# Designing a minibinder for a pyridoxamine 5'-phosphate oxidase family protein

The target was a pyridoxamine 5'-phosphate oxidase family protein from Hyphomicrobiales, possibly a single domain of it.

Target sequence: MLLNPELAGFITSPVMIIIGTRDDRNKPEIGRCVGSRVVPDTASVEVIISAWQWRRTVDNLLVNGQAAITFVRPSDYACYQVKGRARIRMATASDMDLSQAYIAAVTAALHEQGVLPAMSAVWLTNREAVVAQLSVETVSIKTPGQRAGTVLGVDHGFAAP

Starting binder sequence: DESKEAVEILKEAFKKAFKGSDTEEVIEELLDDFPEDTDPEALWDIAAALDALYFGVRSGNKKAKKLAAALFAQEVKEVFGDDSLEEFVEEYLD

In silico complex, binder last:
């Protein structure tokens, strides 16, 4: 089963990307990602993370790979969360191009909502970037409304009841 | 019981975030104050919603503020099965 096209389009659009990790004592960390893509023909999502800014988050991923990634559209708070196990790799030049395009786009999207670029820049560095490739185990709809809390079936191509 | 105690902690976190407090400080207090046996994945969900609330509060968009608050309240309801935060948020936004 693959991530459906609507979700893949949402994940790769200018959305806020929030990543939750934990250390081996279950202490959680929240960080931000600065780029996303869906790996074709897989149930995998890649996100770009600054190891400079989010060192504890990256360290947690290296230790146990456990992650929850929440995607939120700034204009209407459409929201999806994916959970699974991630592996870390070095960012390539192509990953950095993606990250720079993402940063420009999400900065503009936030500015349209009244968040000044100087305010958003604090969270949007890609210095010492790594890539977390998450093998998606669950997808959840978090958008406020009737469907909130619905868990989607990633491996079987149907939604959970 | 412990669920009701956690919900009260979350109401305080919401107030601080909505008044424009530093989100990192609010999240750190939240993580320190929760019962030690709380599911770490549940903490991710709630903290992510609280972090997104920070942007909603700082936007010039009243709709985004309301939706960010609704996202936070729904995460608490999903995790704890308690919808008293939905009523709290509605009253607070009025």
């Amino acid at each position: 089963m693959l991530l459906n096209p609507e979700l893949a389009g949402f994940i790769t659009s200018p959305v806020m990307i929030i990543i939750g990790t934990r250390d081996d004592r279950n202490k959680p960390e929240i960080g931000r990602c600065v780029g996303s893509r869906v790996v074709p023909d897989t149930a995998s999502v890649e996100v770009i993370i600054s190891a400079w800014q989010w060192r504890r988050t990256v360290d947690n991923l290296l230790v146990n790979g456990q992650a929850a990634i929440t995607f939120v559209r700034p204009s209407d708070y459409a929201c999806y969360q994916v959970k699974g196990r991630a592996r870390i790799r070095m960012a390539t030049a192509s990953d950095m191009d993606l990250s720079q395009a993402y940063i420009a786009a999400v900065t503009a999207a936030l500015h349209e909502q009244g968040v000044l670029p100087a305010m958003s820049a604090v969270w949007l560095t890609n210095r010492e970037a790594v890539v977390a490739q998450l093998s998606v185990e669950t997808v959840s709809i978090k958008t406020p409304g009737q469907r909130a809390g619905t868990v989607l079936g990633v491996d079987h191509g149907f939604a959970a009841p | 019981d412990e669920s009701k105690e956690a919900v009260e902690i979350l109401k305080e976190a919401f107030k601080k975030a909505f008044k424009g407090s530093d989100t990192e400080e609010v999240i750190e207090e939240l993580l320190d104050d929760f019962p030690e046996d709380t599911d770490p994945e549940a903490l991710w969900d709630i903290a992510a919603a609280l972090d997104a609330l920070y942007f909603g509060v700082r936007s010039g968009n009243k709709k985004a503020k309301k939706l960010a608050a609704a996202l936070f309240a729904q995460e608490v309801k999903e995790v704890f099965g308690d919808d008293s935060l939905e009523e709290f948020v509605e009253e607070y936004l009025d």

All structures and binding effects described here were predicted by computation, and none was measured.

## Helix 3 and its neighbors

Trial 1 combined P to V at position 40 with F to V at position 55. Computationally, this binder bound favorably compared with the starting design, and it became the incumbent. V40 kept the proline's contacts with target R22 and N26 and added P28. V55 stayed against target M16 and W123 but gave up R32, L110 and V115. The smaller side chain may have eased the seating of helix 3, although neither substitution was tested alone.

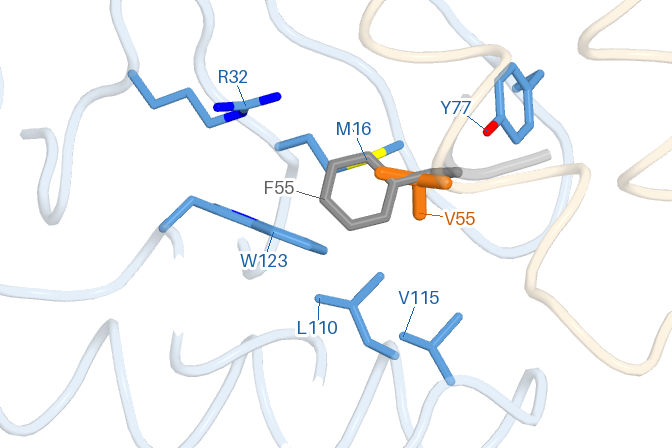
F to V at position 55 beside target M16, R32, L110, V115 and W123, with the old side chain gray, the new one orange and target residues blue. Here and below, any dashes link polar atoms that lie close in one sampled model; a bond that most other predictions lack is treated as absent in the text.

Trial 2 made three substitutions: L to F at position 31, D to V at position 51 and K to R at position 63. In the prediction, the variant looked like a much worse binder than the incumbent. F31 lost the leucine's hold on target P28, and binder I27 left target I30. V51 traded a salt bridge with target R32 for packing against I18 and R32, while position 63 had no lasting contact either way. Either helix 2's detachment or the lost charge pair could have been responsible.

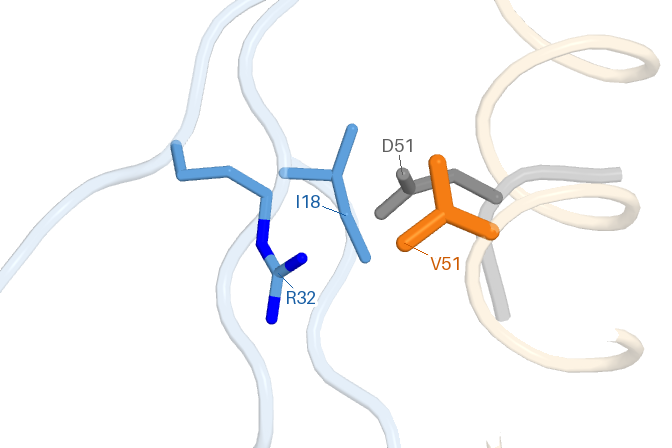
D to V at position 51, with target I18 and R32.

Trial 3 introduced E to M at position 41, D to Y at position 51 and R to I at position 58. Set against the incumbent, the variant was predicted to bind far more weakly. M41 rested against target R22 and A67 but could not replace the glutamate's salt bridges to R22 and K83. Y51 gave up the bridge to target R32, and I58 shifted from target M119 onto V115 and W123. Removing two acids that faced basic residues plausibly cost more than the new packing returned.

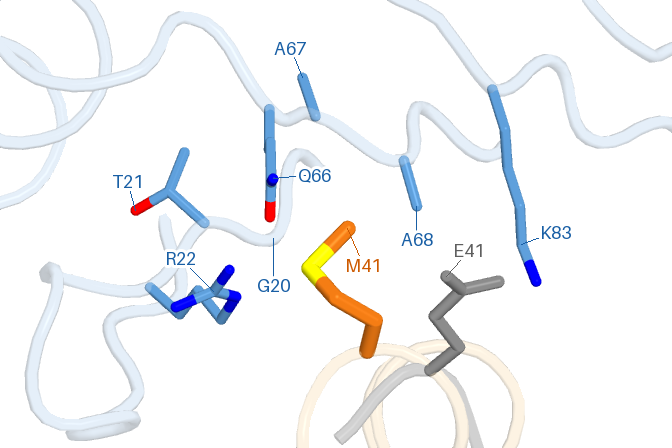
E to M at position 41, with target R22, A67 and K83.

## Helices 2 and 4

Trial 4 paired L to F at position 31 with A to I at position 64. The variant's modelled grip on the target loosened sharply. F31 again failed to engage. I64 pressed against target S75 and Y77, where alanine had only grazed the surface, and binder G60 and N61 lost their hydrogen bonds to target Q113. The extra bulk may have displaced that binder loop.

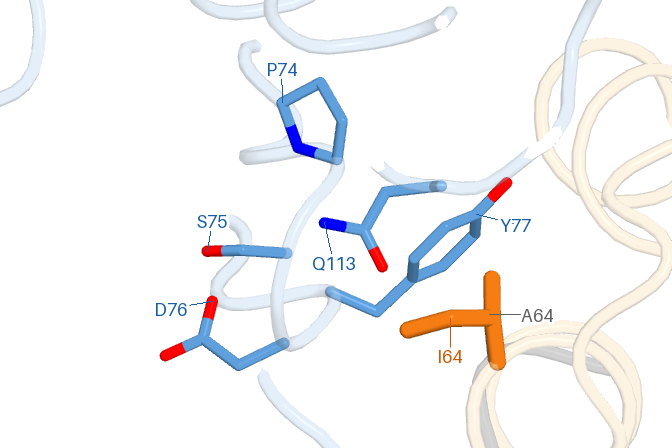
A to I at position 64, with target P74, S75, Y77 and Q113.

Trial 5 tested E to D at position 28 and E to Q at position 75. Predicted binding trailed far behind the incumbent's. The shorter D28 lost a salt bridge to target R56, and neutral Q75 lost one to target K142. Helix 2 also shed its packing on target P28 and I30. Similar-looking side chains were apparently poor replacements where reach or charge mattered.

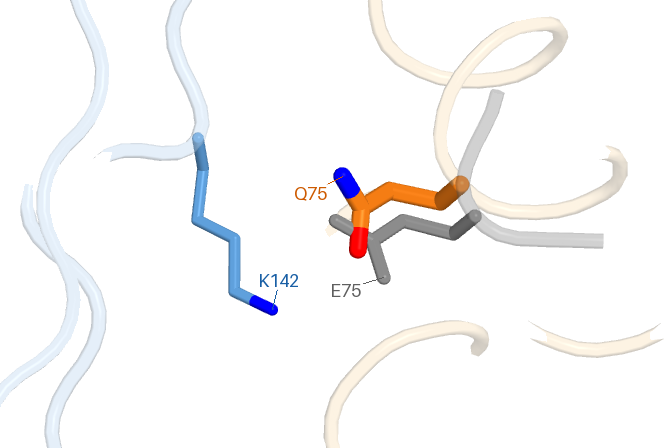
E to Q at position 75, with target K142.

Trial 6 combined L to F at position 31 with Q to S at position 74. Computationally, the binder compared very unfavorably with the incumbent. Q74 had hydrogen-bonded to the backbone of target K142 and G145, whereas the short serine only touched P144. F31 found no stable partner, and binder A6 and L10 met target P28 instead, suggesting a shifted fit.

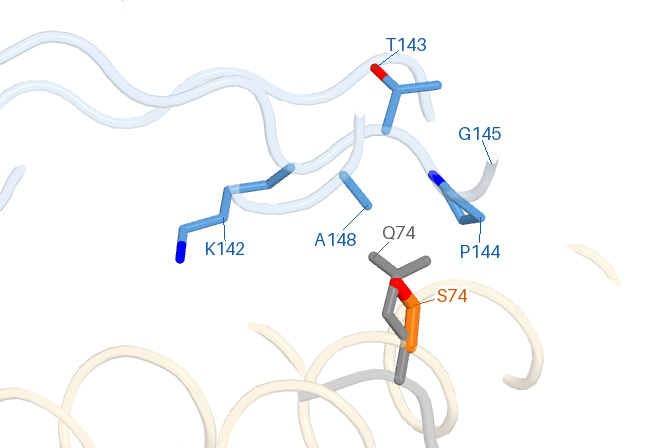
Q to S at position 74, with target K142, P144, G145 and A148.

## The target's strands and Y77

Trial 7 introduced A to V at position 47 and A to L at position 52. The modelled variant looked like a far poorer binder than the incumbent. V47 stayed on target I30, and L52 added M16 and I18 to the alanine's contacts. However, binder A48 left target I18, and binder L71 left target C79. Larger side chains may have propped the helix away from the strands.

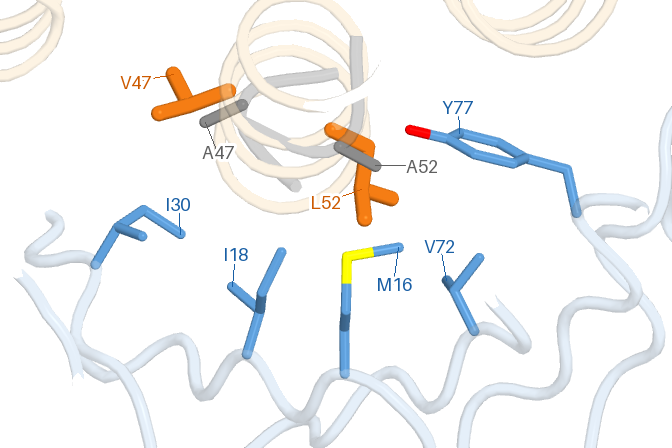
A to L at position 52 and A to V at position 47, with target M16, I18, I30, V72 and Y77.

Trial 8 made D to V at position 51, L to A at position 67 and E to H at position 78. Against the incumbent, the variant was predicted to bind more tightly, and all three substitutions were carried forward. V51 again replaced the salt bridge with packing on target I18 and the side chain of R32, so that bridge had been dispensable in this setting. A67 kept target Y77 but released D76, and H78 lost only glancing contacts. Binder S59 gained a hydrogen bond to the backbone of target Q113. The benefit could not be assigned to any one substitution.

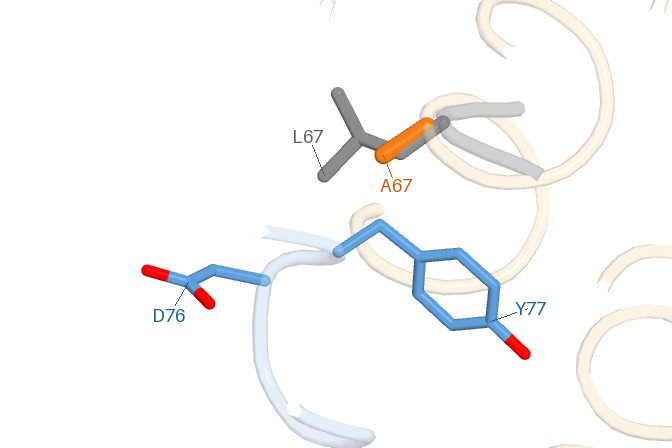
L to A at position 67, with target D76 and Y77.

## The first turns of helix 3

Trial 9 paired V to A at position 40 with A to H at position 47. The variant's predicted grip loosened relative to the incumbent's. A40 no longer reached target P28, and the bulkier H47 gained no partner beyond target I30. Binder E24 and I27 lost packing on target W54 and I30, respectively, so histidine may have crowded helix 2.

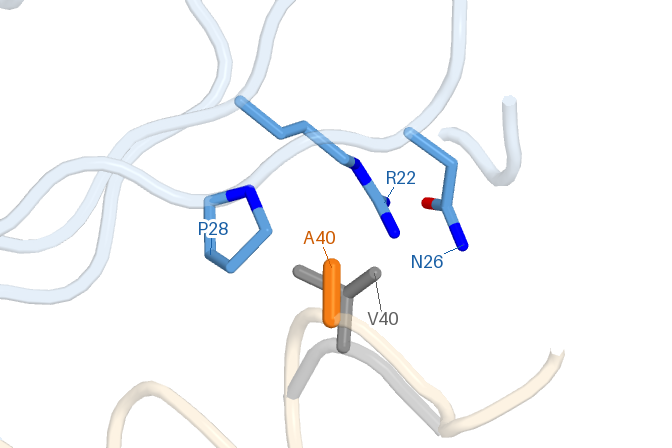
V to A at position 40, with target R22, N26 and P28.

Trial 10 tested E to R at position 41, A to P at position 47 and E to K at position 75. Computed binding fell far short of the incumbent's, and no reliable bound arrangement emerged. Both glutamates had formed salt bridges, E41 with target R22 and K83 and E75 with target K142. Reversing their charges would be expected to cause repulsion, while proline could have disrupted helix 3.

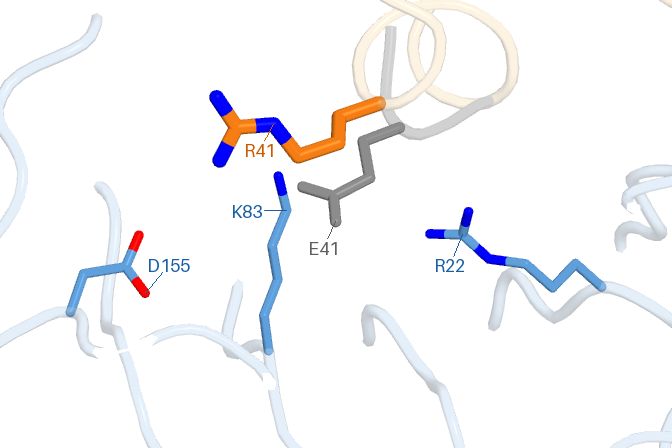
E to R at position 41, laid onto the incumbent's pose, with target R22, K83 and D155.

## The facing surfaces of helices 3 and 4

Trial 11 combined A to I at position 48, R to Y at position 58 and Q to H at position 74. Computationally, this binder fared much worse than the incumbent. I48 added target I30, and Y58 added target V115 and W123, but H74 lost the glutamine's backbone hydrogen bonds to target K142 and G145. Binder A52 and A64 also lost packing. The added hydrophobic contacts apparently did not compensate.

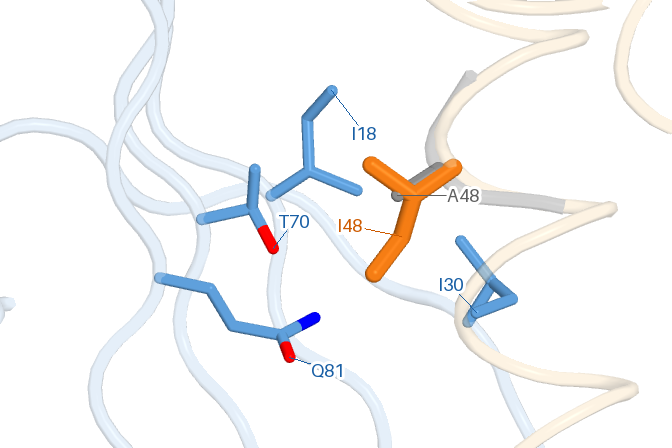
A to I at position 48, with target I18, I30 and T70.

Trial 12 introduced L to Y at position 43, A to Q at position 52, A to L at position 64 and A to G at position 67. In the model, the variant looked like a substantially worse binder. Y43 settled on target P28, Q52 reached M16 and I18, and L64 reached P74 and Q113, while G67 nearly let go of Y77. Binder S59 and G60 lost their hydrogen bonds to target Q113. As in trial 4, enlarging position 64 coincided with a disturbed loop.

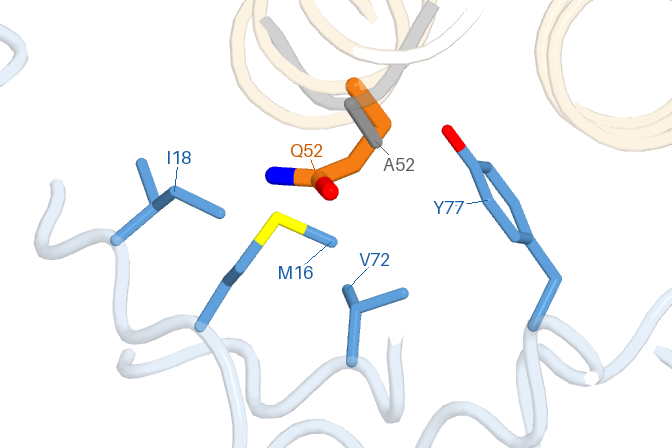
A to Q at position 52, with target M16, I18, V72 and Y77.

## The connecting loop and helix 4

Trial 13 paired T to S at position 23 with S to D at position 59. Compared with the incumbent, the variant was predicted to bind far more weakly, and its placement on the target was uncertain. T23 had only brushed target R32, but S59 had hydrogen-bonded to the backbone of Q113. A charged aspartate may have suited that spot poorly, though there was no trustworthy structure to confirm it.

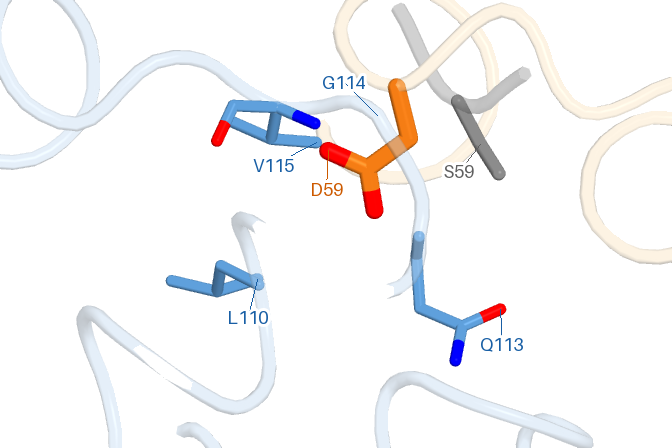
S to D at position 59, laid onto the incumbent's pose, with target L110, Q113, G114 and V115.

Trial 14 tested N to T at position 61 and L to F at position 71. The computed grip slackened greatly. T61 lost the asparagine's hydrogen bond to target Q113. F71 added target Y77 to its contacts with C79, K142 and P144, but binder A52, A64 and A70 each lost packing, suggesting that the ring was too large.

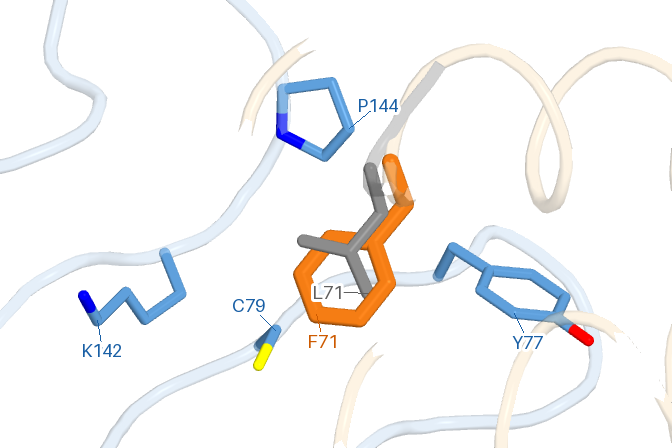
L to F at position 71, with target Y77, C79, K142 and P144.

## The region around target R22 and P28

Trial 15 made D to L at position 32 and E to P at position 41. Predicted binding trailed that of the incumbent. Position 32 gave up only a faint contact with target K27, whereas P41 lost the salt bridges to target R22 and K83. Those charge pairs were the likelier cause.

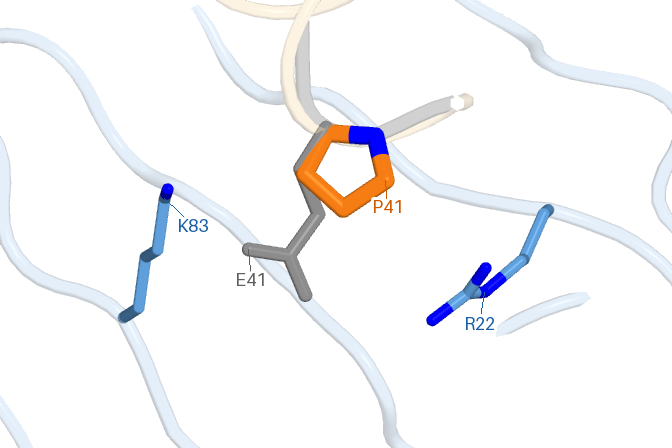
E to P at position 41, with target R22 and K83.

Trial 16 combined T to L at position 23, L to F at position 31, L to K at position 43 and A to K at position 70. Computationally, the binder compared favorably with the incumbent and replaced it. This time F31 lay across target P28, E29 and I30. L23 made no lasting contact, K43 skimmed target P28, and K70 stayed on target P144. Binder E24 lost a salt bridge to target R32, and binder I27 left target I30. The ring's broader packing may have helped, but trials 2, 4 and 6 showed that its fit depended on the surrounding sequence.

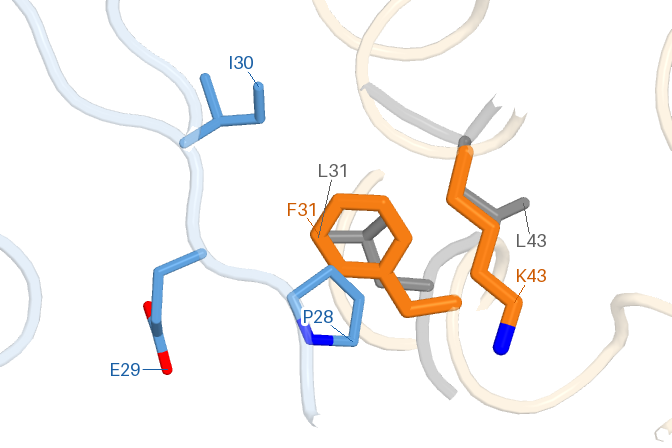
L to F at position 31 and L to K at position 43, with target P28, E29 and I30.

## The region around target M119 and W123

Trial 17 paired E to D at position 36 with R to Q at position 58. In the prediction, the variant looked neither better nor worse than the incumbent, which was retained. Position 36 remained outside the interface. Q58 only grazed target G114, V115 and M119, and binder V55 left V115. The arginine's packing on M119 therefore seemed to contribute little.

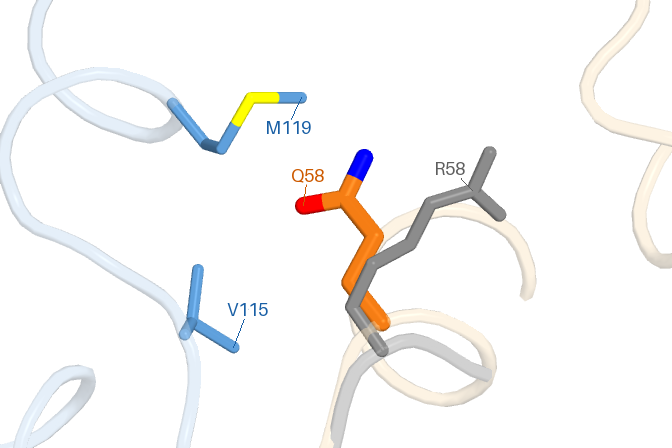
R to Q at position 58, with target V115 and M119.

Trial 18 introduced A to Q at position 48, V to W at position 55, R to W at position 58 and A to M at position 68. Against the incumbent, the variant was predicted to bind much more weakly. Q48 hydrogen-bonded to target A68, T70 and Q81, W55 spread onto P74, Y77 and L110, W58 moved to W123, and M68 stayed on Y77. Yet the backbone at binder A52 and G56 lost its hydrogen bonds to target Y77, and binder S59 lost its bond to Q113. The combined bulk probably disturbed these close approaches.

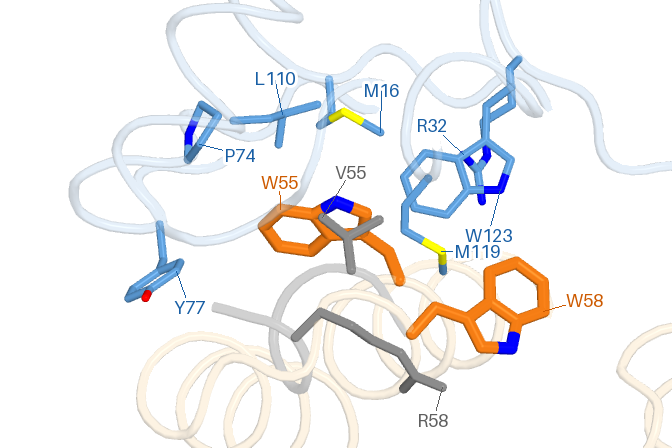
V to W at position 55 and R to W at position 58, with target M16, P74, Y77, L110, M119 and W123.

## What the target asked of a binder

The best design came from trial 16 and carried the substitutions of trials 1, 8 and 16. Its interface was modelled with confidence, and its predicted binding was far better than the starting design's.

Final binder sequence: DESKEAVEILKEAFKKAFKGSDLEEVIEELFDDFPEDTDVEAKWDIAAALVALYVGVRSGNKKAKKAAAKLFAQEVKHVFGDDSLEEFVEEYLD

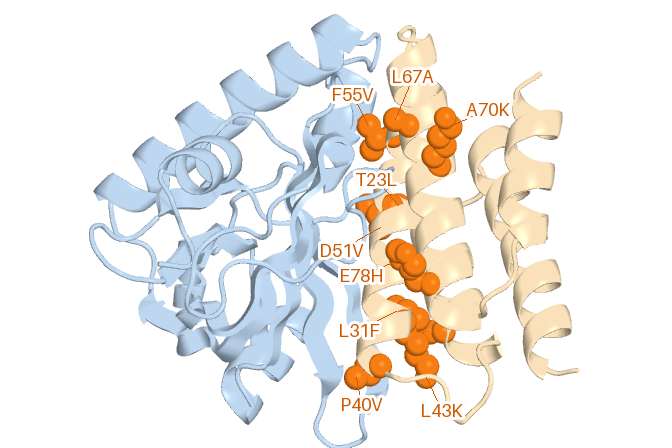
The final complex, with the target pale blue, the binder pale orange and side chains that differ from the start as orange spheres.

The predictions favored a closely seated helix 3, with valines at binder positions 40, 51 and 55 and small alanines at 47, 48 and 52. Binder W44, never varied, lay across target G20, T21, R22, A67 and A68. Alanines at binder positions 64, 67 and 68 left room for target Y77, with leucine preferred at 71. F31 suited target P28 through I30, but only in the final sequence context.

The favored polar contacts were acids facing the target's basic residues: binder E41 against R22 and K83, and binder D45 (also never varied) and E75 against K142. Binder Q74 reached the backbone of target K142, while binder S59, G60 and N61 held target Q113.

The predictions argued against removing or reversing the charges at positions 41 and 75, disturbing the loop's hydrogen bonds, or enlarging the closely packed alanines. Because substitutions always came in groups, these preferences remained inferences, but added bulk repeatedly gained local contacts at the expense of contacts elsewhere.